Substitutions in a minibinder against a bacterial Fe-S cluster assembly protein

The target was a bacterial SUF system NifU family Fe-S cluster assembly protein.

Target sequence: MSERSPIDALYREVILDHHRHPRNFGPLEGADALVEGYNPLCGDRVEIGVKIEGGKLKDCRFKGEGCSICMSSASMMTEELIGREVAEVQETVDGFRALLKGEECPLAVEGDLESLVGVRNFPVRIKCALLPWTTLNDALAQVRGAKV

Starting binder sequence: SYAERFRGFSRREFRLAFFRRFRAENEALYRRLVAEGDPGNARTIRELERDIERLSRRIARLQ

Predicted complex (target, then binder):
Amino acid sequence: MSERSPIDALYREVILDHHRHPRNFGPLEGADALVEGYNPLCGDRVEIGVKIEGGKLKDCRFKGEGCSICMSSASMMTEELIGREVAEVQETVDGFRALLKGEECPLAVEGDLESLVGVRNFPVRIKCALLPWTTLNDALAQVRGAKV
Amino acid sequence: SYAERFRGFSRREFRLAFFRRFRAENEALYRRLVAEGDPGNARTIRELERDIERLSRRIARLQ
Repeated sequence: MSERSPIDALYREVILDHHRHPRNFGPLEGADALVEGYNPLCGDRVEIGVKIEGGKLKDCRFKGEGCSICMSSASMMTEELIGREVAEVQETVDGFRALLKGEECPLAVEGDLESLVGVRNFPVRIKCALLPWTTLNDALAQVRGAKV
Repeated sequence: SYAERFRGFSRREFRLAFFRRFRAENEALYRRLVAEGDPGNARTIRELERDIERLSRRIARLQ
């Protein structure tokens, strides 16, 4: 029970901002992969489109219907990861998953993503926060399979 | 930056808006899972009850 820091309050405001003003929301023309993720418990659905160029995530967009945690997580994910090397993206996905599950994680979470760390205190919503990230991993795996 | 995006909002009002939305989302999920009656959701239902209660207390303190 340690959600009383000023940082925790600020991060909750960031979550609402991403939910109300989602970044990179919408279709991705000519996506290299387009994958849907679904959480049967809460009914969240997210669709992630990616473009990979030169080993980097050149573009990433999402659509979907879901709770504020899932939608804000998708928005934050796209904003943080566009432009990064695919290997770095995959490391960040794995690290974020470990962090939310309370596992040891060497990954330093920066920026708006820090606002989601408190989701650990609401276990039912951990899968909501992770759904866009696991869906992104599936999209990246699909691109690797198609290009090899 | 965060600071620029939140300028002009009361921190209390913004937090209250988030907590009310989040509670409403958890209440809706709670009602759906209870109505489905699947024993496999028993732990999740208990977790939702706890989360709704915590959110209700925080909302009350901010009002």

All structures and binding effects described here came from computation, not measurement.

Trial 1. The binder substitutions were phenylalanine 18 to leucine and arginine 54 to tyrosine. Phe18 had rested against target Arg12 and Ile15, and Arg54 had hydrogen-bonded to the backbone of target Asn121. One would expect this variant to bind far more weakly than the running best, still the starting design. No reliable bound structure emerged. Reduced nonpolar surface at 18 or loss of the arginine's bond could have been responsible.

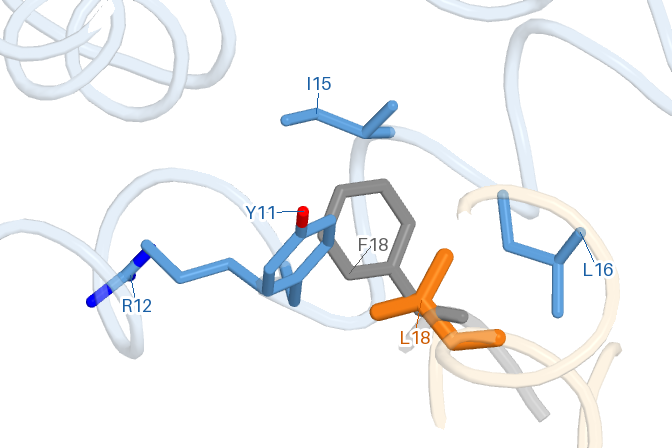
Binder phenylalanine 18 to leucine near target Tyr11, Arg12, Ile15 and Leu16, with the old side chain gray, the new one orange and target residues blue. Each close-up shows one of several predicted models, with close polar atoms joined by dashes; a bond that most other predictions lack is treated as absent in the text.

Trial 2. The same binder residues, with the same contacts, were changed differently: phenylalanine 18 to isoleucine and arginine 54 to phenylalanine. For this variant, we'd expect binding far weaker than the running best's. Its placement was uncertain. Isoleucine lacks a broad ring face and phenylalanine has no side-chain hydrogen-bond donor, so either might have mattered.

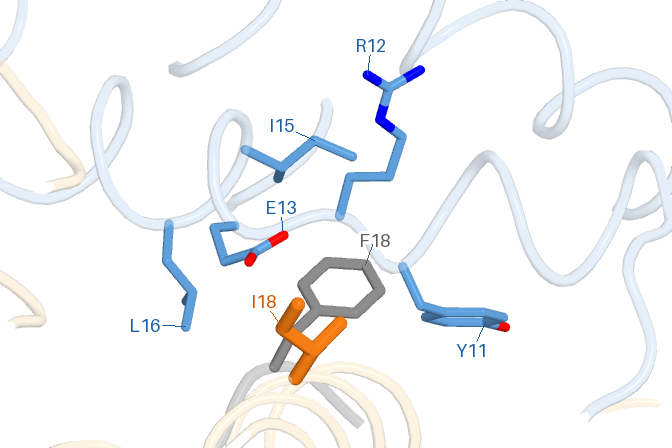
Binder phenylalanine 18 to isoleucine near target Tyr11, Arg12, Glu13, Ile15 and Leu16.

Trial 3. Binder phenylalanine 14 went to leucine and threonine 44 to valine. Phe14 had touched target Glu13, while Thr44 lay against target Leu41 and Val124. After these substitutions, the binder was predicted to bind more tightly, and it became the running best. Leu14 kept target Glu13 and added Leu16, and Val44 retained both of threonine's partners. The added contact may have helped, as may exchanging a hydroxyl for a methyl between two nonpolar residues.

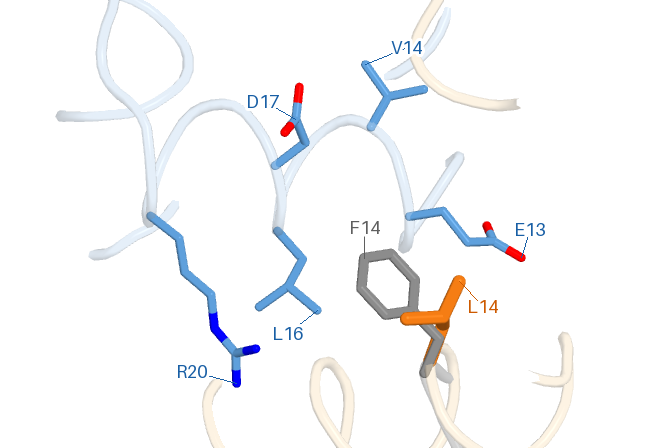
Binder phenylalanine 14 to leucine near target Glu13, Val14, Leu16, Asp17 and Arg20.

Trial 4. Binder glutamate 47 went to aspartate and leucine 48 to tyrosine. Both had leaned on target Val124. The predicted affinity marked a steep decline from the running best. The complex could not be modelled with confidence. A bulky, hydroxyl-bearing ring may have fitted poorly where leucine met the valine, though the substitutions were not separated.

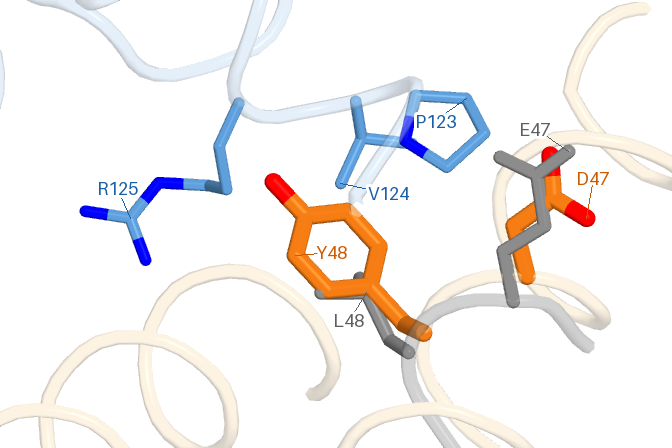
Binder leucine 48 to tyrosine and glutamate 47 to aspartate near target Pro123, Val124 and Arg125.

Trial 5. Binder glutamate 25 went to serine and glutamate 47 to lysine. Glu25 had sat against target Cys67 and Ser68, hydrogen-bonding to Ser68's side chain and backbone and, through its own backbone, to target Arg125. Glu47 had touched target Val124. These substitutions yielded a far looser predicted binder. No dependable pose was found. Serine was probably too short to reproduce the bonds to Ser68, and the charge reversal at 47 may have contributed.

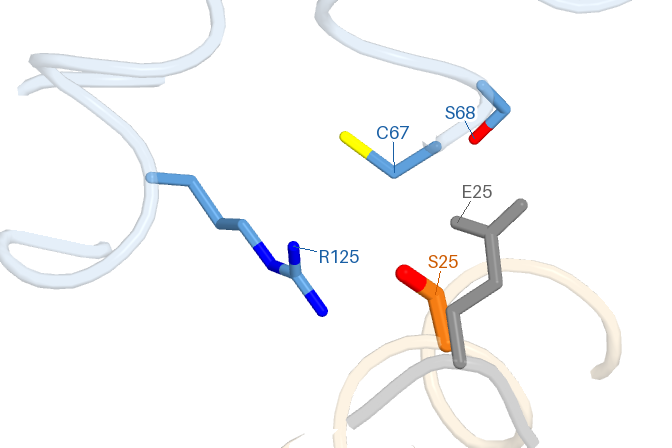
Binder glutamate 25 to serine, overlaid on the earlier design's pose, near target Cys67, Ser68 and Arg125.

Trial 6. The binder substitutions were leucine 29 to valine, arginine 32 to glutamate, leucine 33 to asparagine and arginine 50 to methionine. Leu29 had contacted target Cys42, Arg32 had hydrogen-bonded to target Leu41's backbone, Leu33 had rested on that same leucine, and Arg50 had grazed target Pro123. The variant was expected to bind much less strongly. It had no settled position. Losing nonpolar cover and a hydrogen-bond donor together may have released the target's Leu41–Cys42 loop.

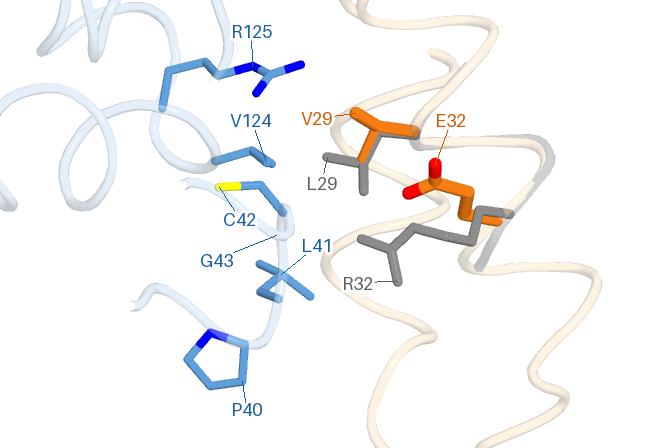
Binder leucine 29 to valine and arginine 32 to glutamate, overlaid on the earlier pose, near target Pro40, Leu41, Cys42, Gly43, Val124 and Arg125.

Trial 7. Binder asparagine 26 went to aspartate and arginine 32 to isoleucine. Their hydrogen bonds had been to target Arg125 and the backbone of target Leu41, respectively. One would expect the variant to bind far more weakly than the running best. The model gave no trustworthy arrangement. Aspartate could in principle pair with arginine, but isoleucine's side chain cannot hydrogen-bond, making position 32 a plausible cause.

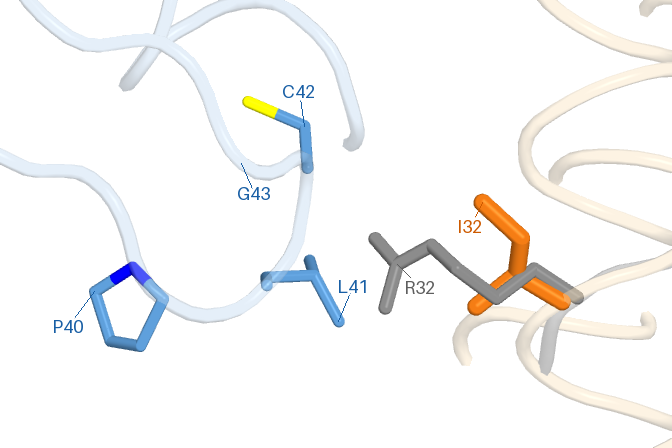
Binder arginine 32 to isoleucine, overlaid on the earlier pose, near target Pro40, Leu41, Cys42 and Gly43.

Trial 8. The binder substitutions were arginine 21 to glutamine, valine 44 to alanine, glutamate 47 to phenylalanine and arginine 54 to methionine. On the target, Arg21 had touched His19, Val44 both Leu41 and Val124, and Glu47 Val124, while Arg54 had bonded to Asn121's backbone. We'd expect binding much weaker than the running best's. Docking was inconclusive. Thinner packing at 44 and the missing donor at 54 were possible causes, neither isolated.

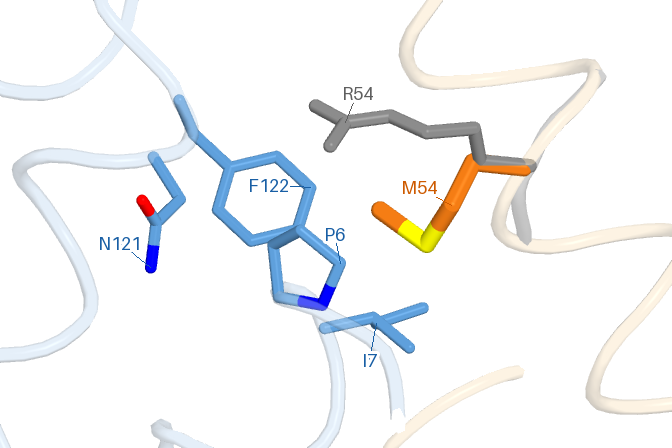
Binder arginine 54 to methionine, overlaid on the earlier pose, near target Pro6, Ile7, Asn121 and Phe122.

Trial 9. Binder arginines 21 and 32 both went to tyrosine. The first had lain against target His19, and the second had bonded to target Leu41's backbone. Afterward, the binder was predicted to bind far more loosely. No reliable complex emerged. Rigid rings may have been unable to follow the paths of flexible arginines, particularly to the backbone of Leu41.

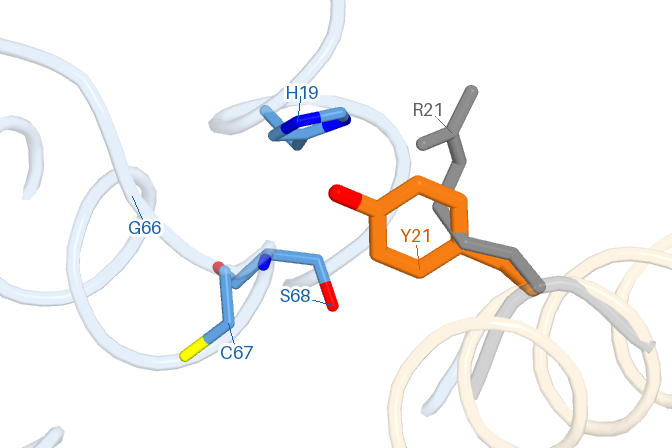
Binder arginine 21 to tyrosine, overlaid on the earlier pose, near target His19, Gly66, Cys67 and Ser68.

Trial 10. Binder arginine 11 went to serine and phenylalanine 18 to alanine. Arg11 had only brushed target Glu13, whereas Phe18 had contacted target Leu10, Arg12 and Ile15. Computed affinity fell sharply from the running best. The pose was unresolved. Every replacement of Phe18 had now accompanied a large predicted loss, suggesting that the ring mattered, although it was never changed alone.

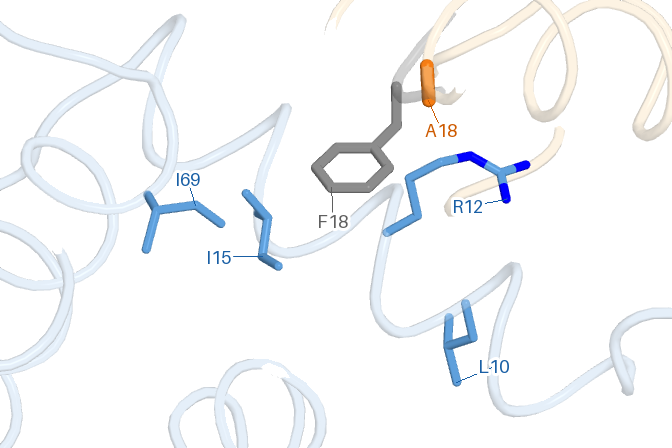
Binder phenylalanine 18 to alanine near target Leu10, Arg12, Ile15 and Ile69.

Trial 11. The binder substitutions were tyrosine 2 to valine, asparagine 41 to tyrosine, glutamate 47 to aspartate and arginine 58 to glutamate. On the target, Tyr2 had touched Glu13 and Val14, Asn41 had grazed Leu41, and Glu47 had met Val124. Arg58 had lain against target Ile7 and Asp8, forming a salt bridge with the latter. Together the substitutions yielded a tighter predicted binder, the new running best. Val2 contacted target Asp17, Tyr41 settled against target Leu41, and Asp47 only skimmed target Pro123 and Val124. Glu58 kept target Ile7 but brought a like charge near Asp8, which did not explain a gain. The tyrosine's fuller cover of the leucine may have helped. Asp47's acceptance here pointed toward Tyr48 as the problem in trial 4.

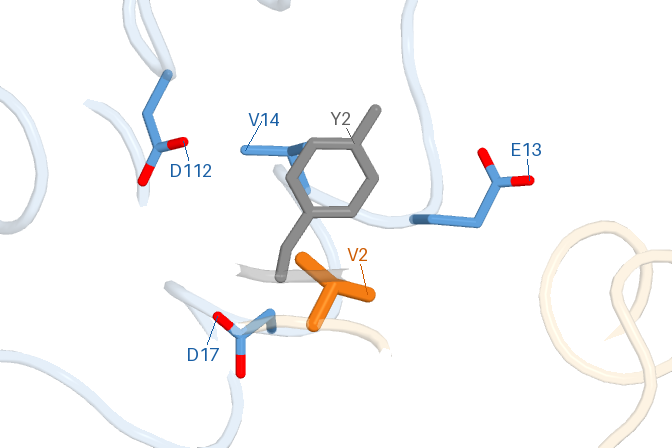
Binder tyrosine 2 to valine near target Glu13, Val14, Asp17 and Asp112.

Trial 12. Binder glutamate 25 went to lysine and valine 44 to tyrosine. Glu25 had engaged target Cys67, Ser68 and Arg125, and Val44 had sat against target Leu41 and Val124. The variant was expected to bind far less strongly. It could not be placed confidently. Lysine's side chain cannot accept hydrogen bonds as glutamate's does, and tyrosine may have crowded a space suited to valine.

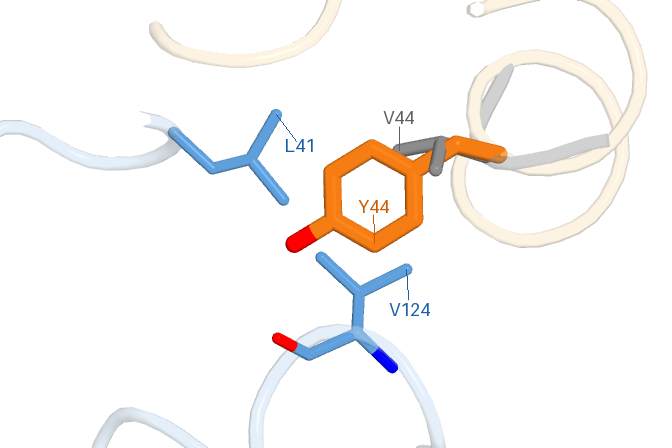
Binder valine 44 to tyrosine, overlaid on the earlier pose, near target Leu41 and Val124.

Trial 13. Binder phenylalanine 19 went to leucine and phenylalanine 22 to histidine. Phe19 had touched target Ile7 and Arg12, and Phe22 had nestled among target Leu10, Ile69, Phe122 and Arg125. One would expect this variant to bind much more weakly than the running best. No convincing pose remained. Polar histidine probably suited that largely hydrophobic patch poorly, though the smaller residue at 19 could also have contributed.

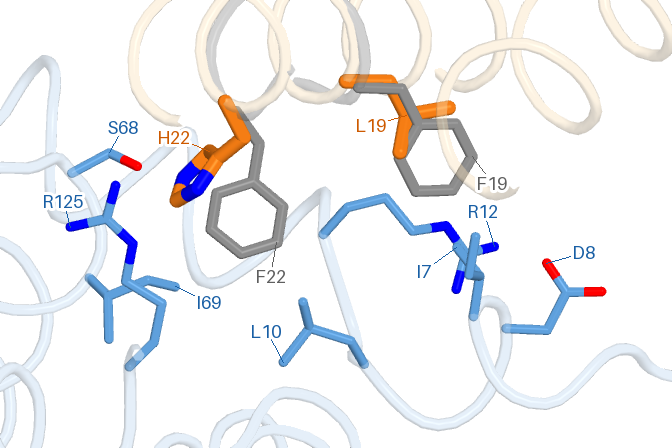
Binder phenylalanine 22 to histidine and phenylalanine 19 to leucine, overlaid on the earlier pose, near target Ile7, Asp8, Leu10, Arg12, Ser68, Ile69 and Arg125.

Trial 14. Binder valine 2 went to asparagine and leucine 48 to tyrosine. They had contacted target Asp17 and Val124, respectively. We'd expect binding far weaker than the running best's. Tyr48 still reached target Val124, but Asn2 made no consistent contact, and binder Arg5 lost its salt bridge to target Asp17 and its contact with His21. New interactions elsewhere, including a salt bridge from binder Glu25 to target Arg125, apparently did not compensate. The tyrosine may have shifted the binder, or the asparagine loosened its N-terminal loop.

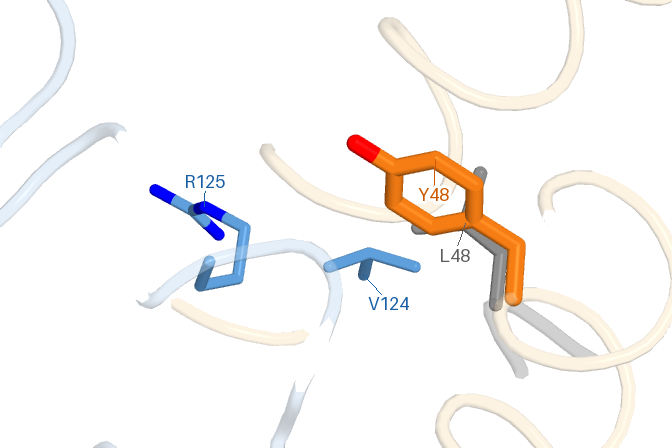
Binder leucine 48 to tyrosine near target Val124 and Arg125.

Trial 15. The binder substitutions were arginine 15 to histidine, phenylalanine 19 to tyrosine, asparagine 26 to arginine and arginine 54 to isoleucine. Arg15 had pressed against the like-charged target Arg12, and Phe19 had touched target Ile7 and Arg12. Asn26 had bonded to target Arg125, while Arg54 had contacted target Ile7 and bonded to Asn121's backbone. Afterward, the binder was predicted to bind much more loosely. Its position was indeterminate. Arg26 might have repelled target Arg125, and position 54 had again lost its donor.

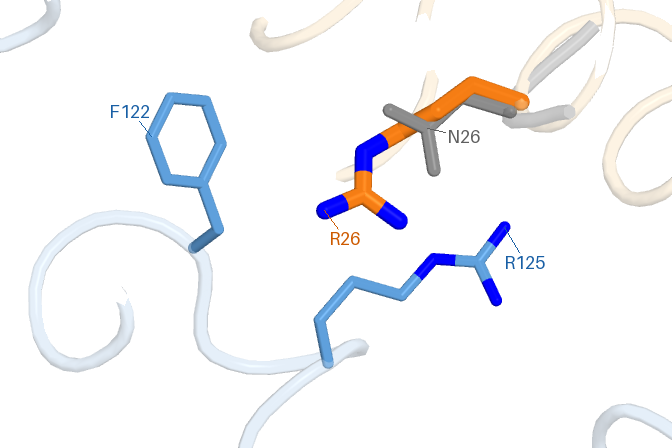
Binder asparagine 26 to arginine, overlaid on the earlier pose, near target Phe122 and Arg125.

Trial 16. Binder arginine 15 went to isoleucine and arginine 21 to glutamine. Arg15 had lain against target Arg12, positive beside positive, and Arg21 against target His19. Predicted affinity improved on the running best, and both substitutions were kept. Ile15 contacted target Tyr11 and Arg12, while Gln21 only grazed target His19, Arg20 and Ser68. Binder Arg11 gained a hydrogen bond to target Tyr11's backbone and contact with Glu13. Binder Phe18 reached target Ile69, although it and Phe19 left Arg12. Replacing repulsion with nonpolar packing at 15 may have driven the gain, but it was not isolated.

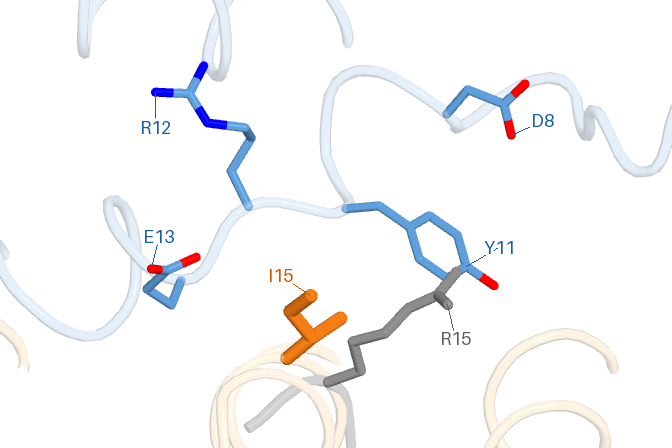
Binder arginine 15 to isoleucine near target Asp8, Tyr11, Arg12 and Glu13.

Trial 17. Binder phenylalanines 6 and 22 both went to histidine. Phe6 had spanned target Leu16, Asp17, Arg20 and His21, and Phe22 had met target Ile69, Phe122 and Arg125. The substitutions yielded a far looser predicted binder. His6 hydrogen-bonded to target Asp17 and kept Arg20 but lost Leu16 and His21, while His22 retained only target Phe122. Binder Phe18 and Phe19 returned to target Arg12, but binder Arg11 and Ile15 lost Tyr11, and Val2 lost Glu13. The new bond probably could not repay the lost packing.

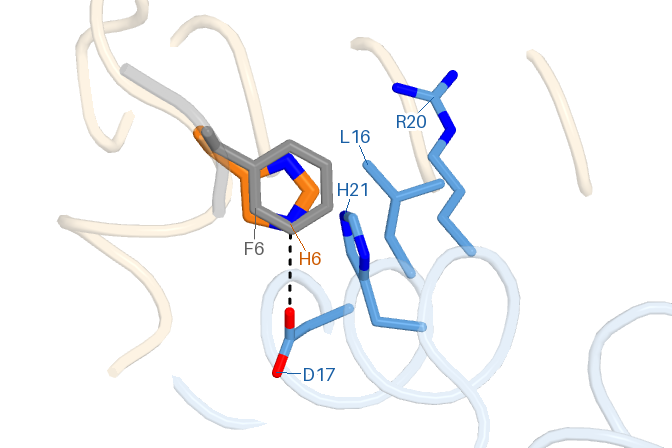
Binder phenylalanine 6 to histidine near target Leu16, Asp17, Arg20 and His21.

The best design came from trial 16 and also carried the substitutions of trials 3 and 11. It was predicted to bind far better than the start, with a confidently modelled interface.

Final binder sequence: SVAERFRGFSRRELILAFFRQFRAENEALYRRLVAEGDPGYARVIRDLERDIERLSREIARLQ

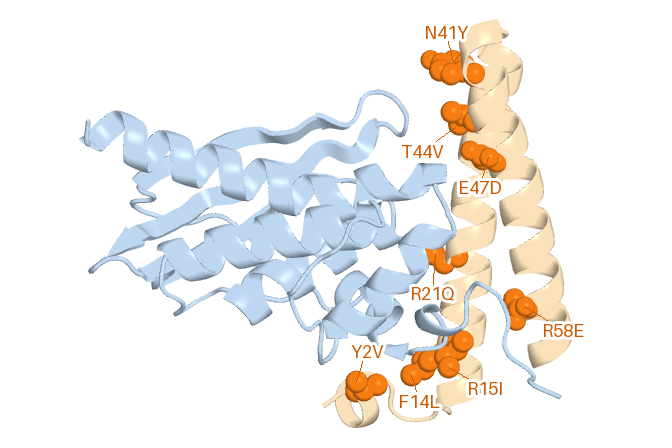
The final complex, with the target pale blue, the binder pale orange and side chains that differ from the start as orange spheres.

The predictions favored a hydrophobic center, with binder Phe18 against target Ile15 and Ile69, and Phe22 against target Ile69, Phe122 and Arg125. Toward the target's N-terminus, they favored binder Phe6 and Leu14 on target Leu16, and Ile15 and Phe19 on target Tyr11. Target Leu41, Cys42 and Val124 suited nonpolar cover from binder Leu29, Leu33, Tyr41, Val44 and Leu48.

The favored polar links, binder first, were Glu25 to Ser68, Asn26 to Arg125, Arg32 and Arg54 to the backbones of Leu41 and Asn121, and salt bridges from Arg5 to Asp17 and Arg11 to Glu13. Binder positions 2, 21, 47 and 58 accepted some change, and Glu58 ended up hydrogen-bonded to target Ser5 and Tyr11.

Since substitutions always came in groups, individual preferences remained inferences. The predictions argued against smaller or more polar replacements for the binder's interface phenylalanines at 6, 18 and 22, tyrosine at 44 or 48, removal of the hydrogen-bonding groups at 25, 32 or 54, and positive charge facing target Arg12 or Arg125.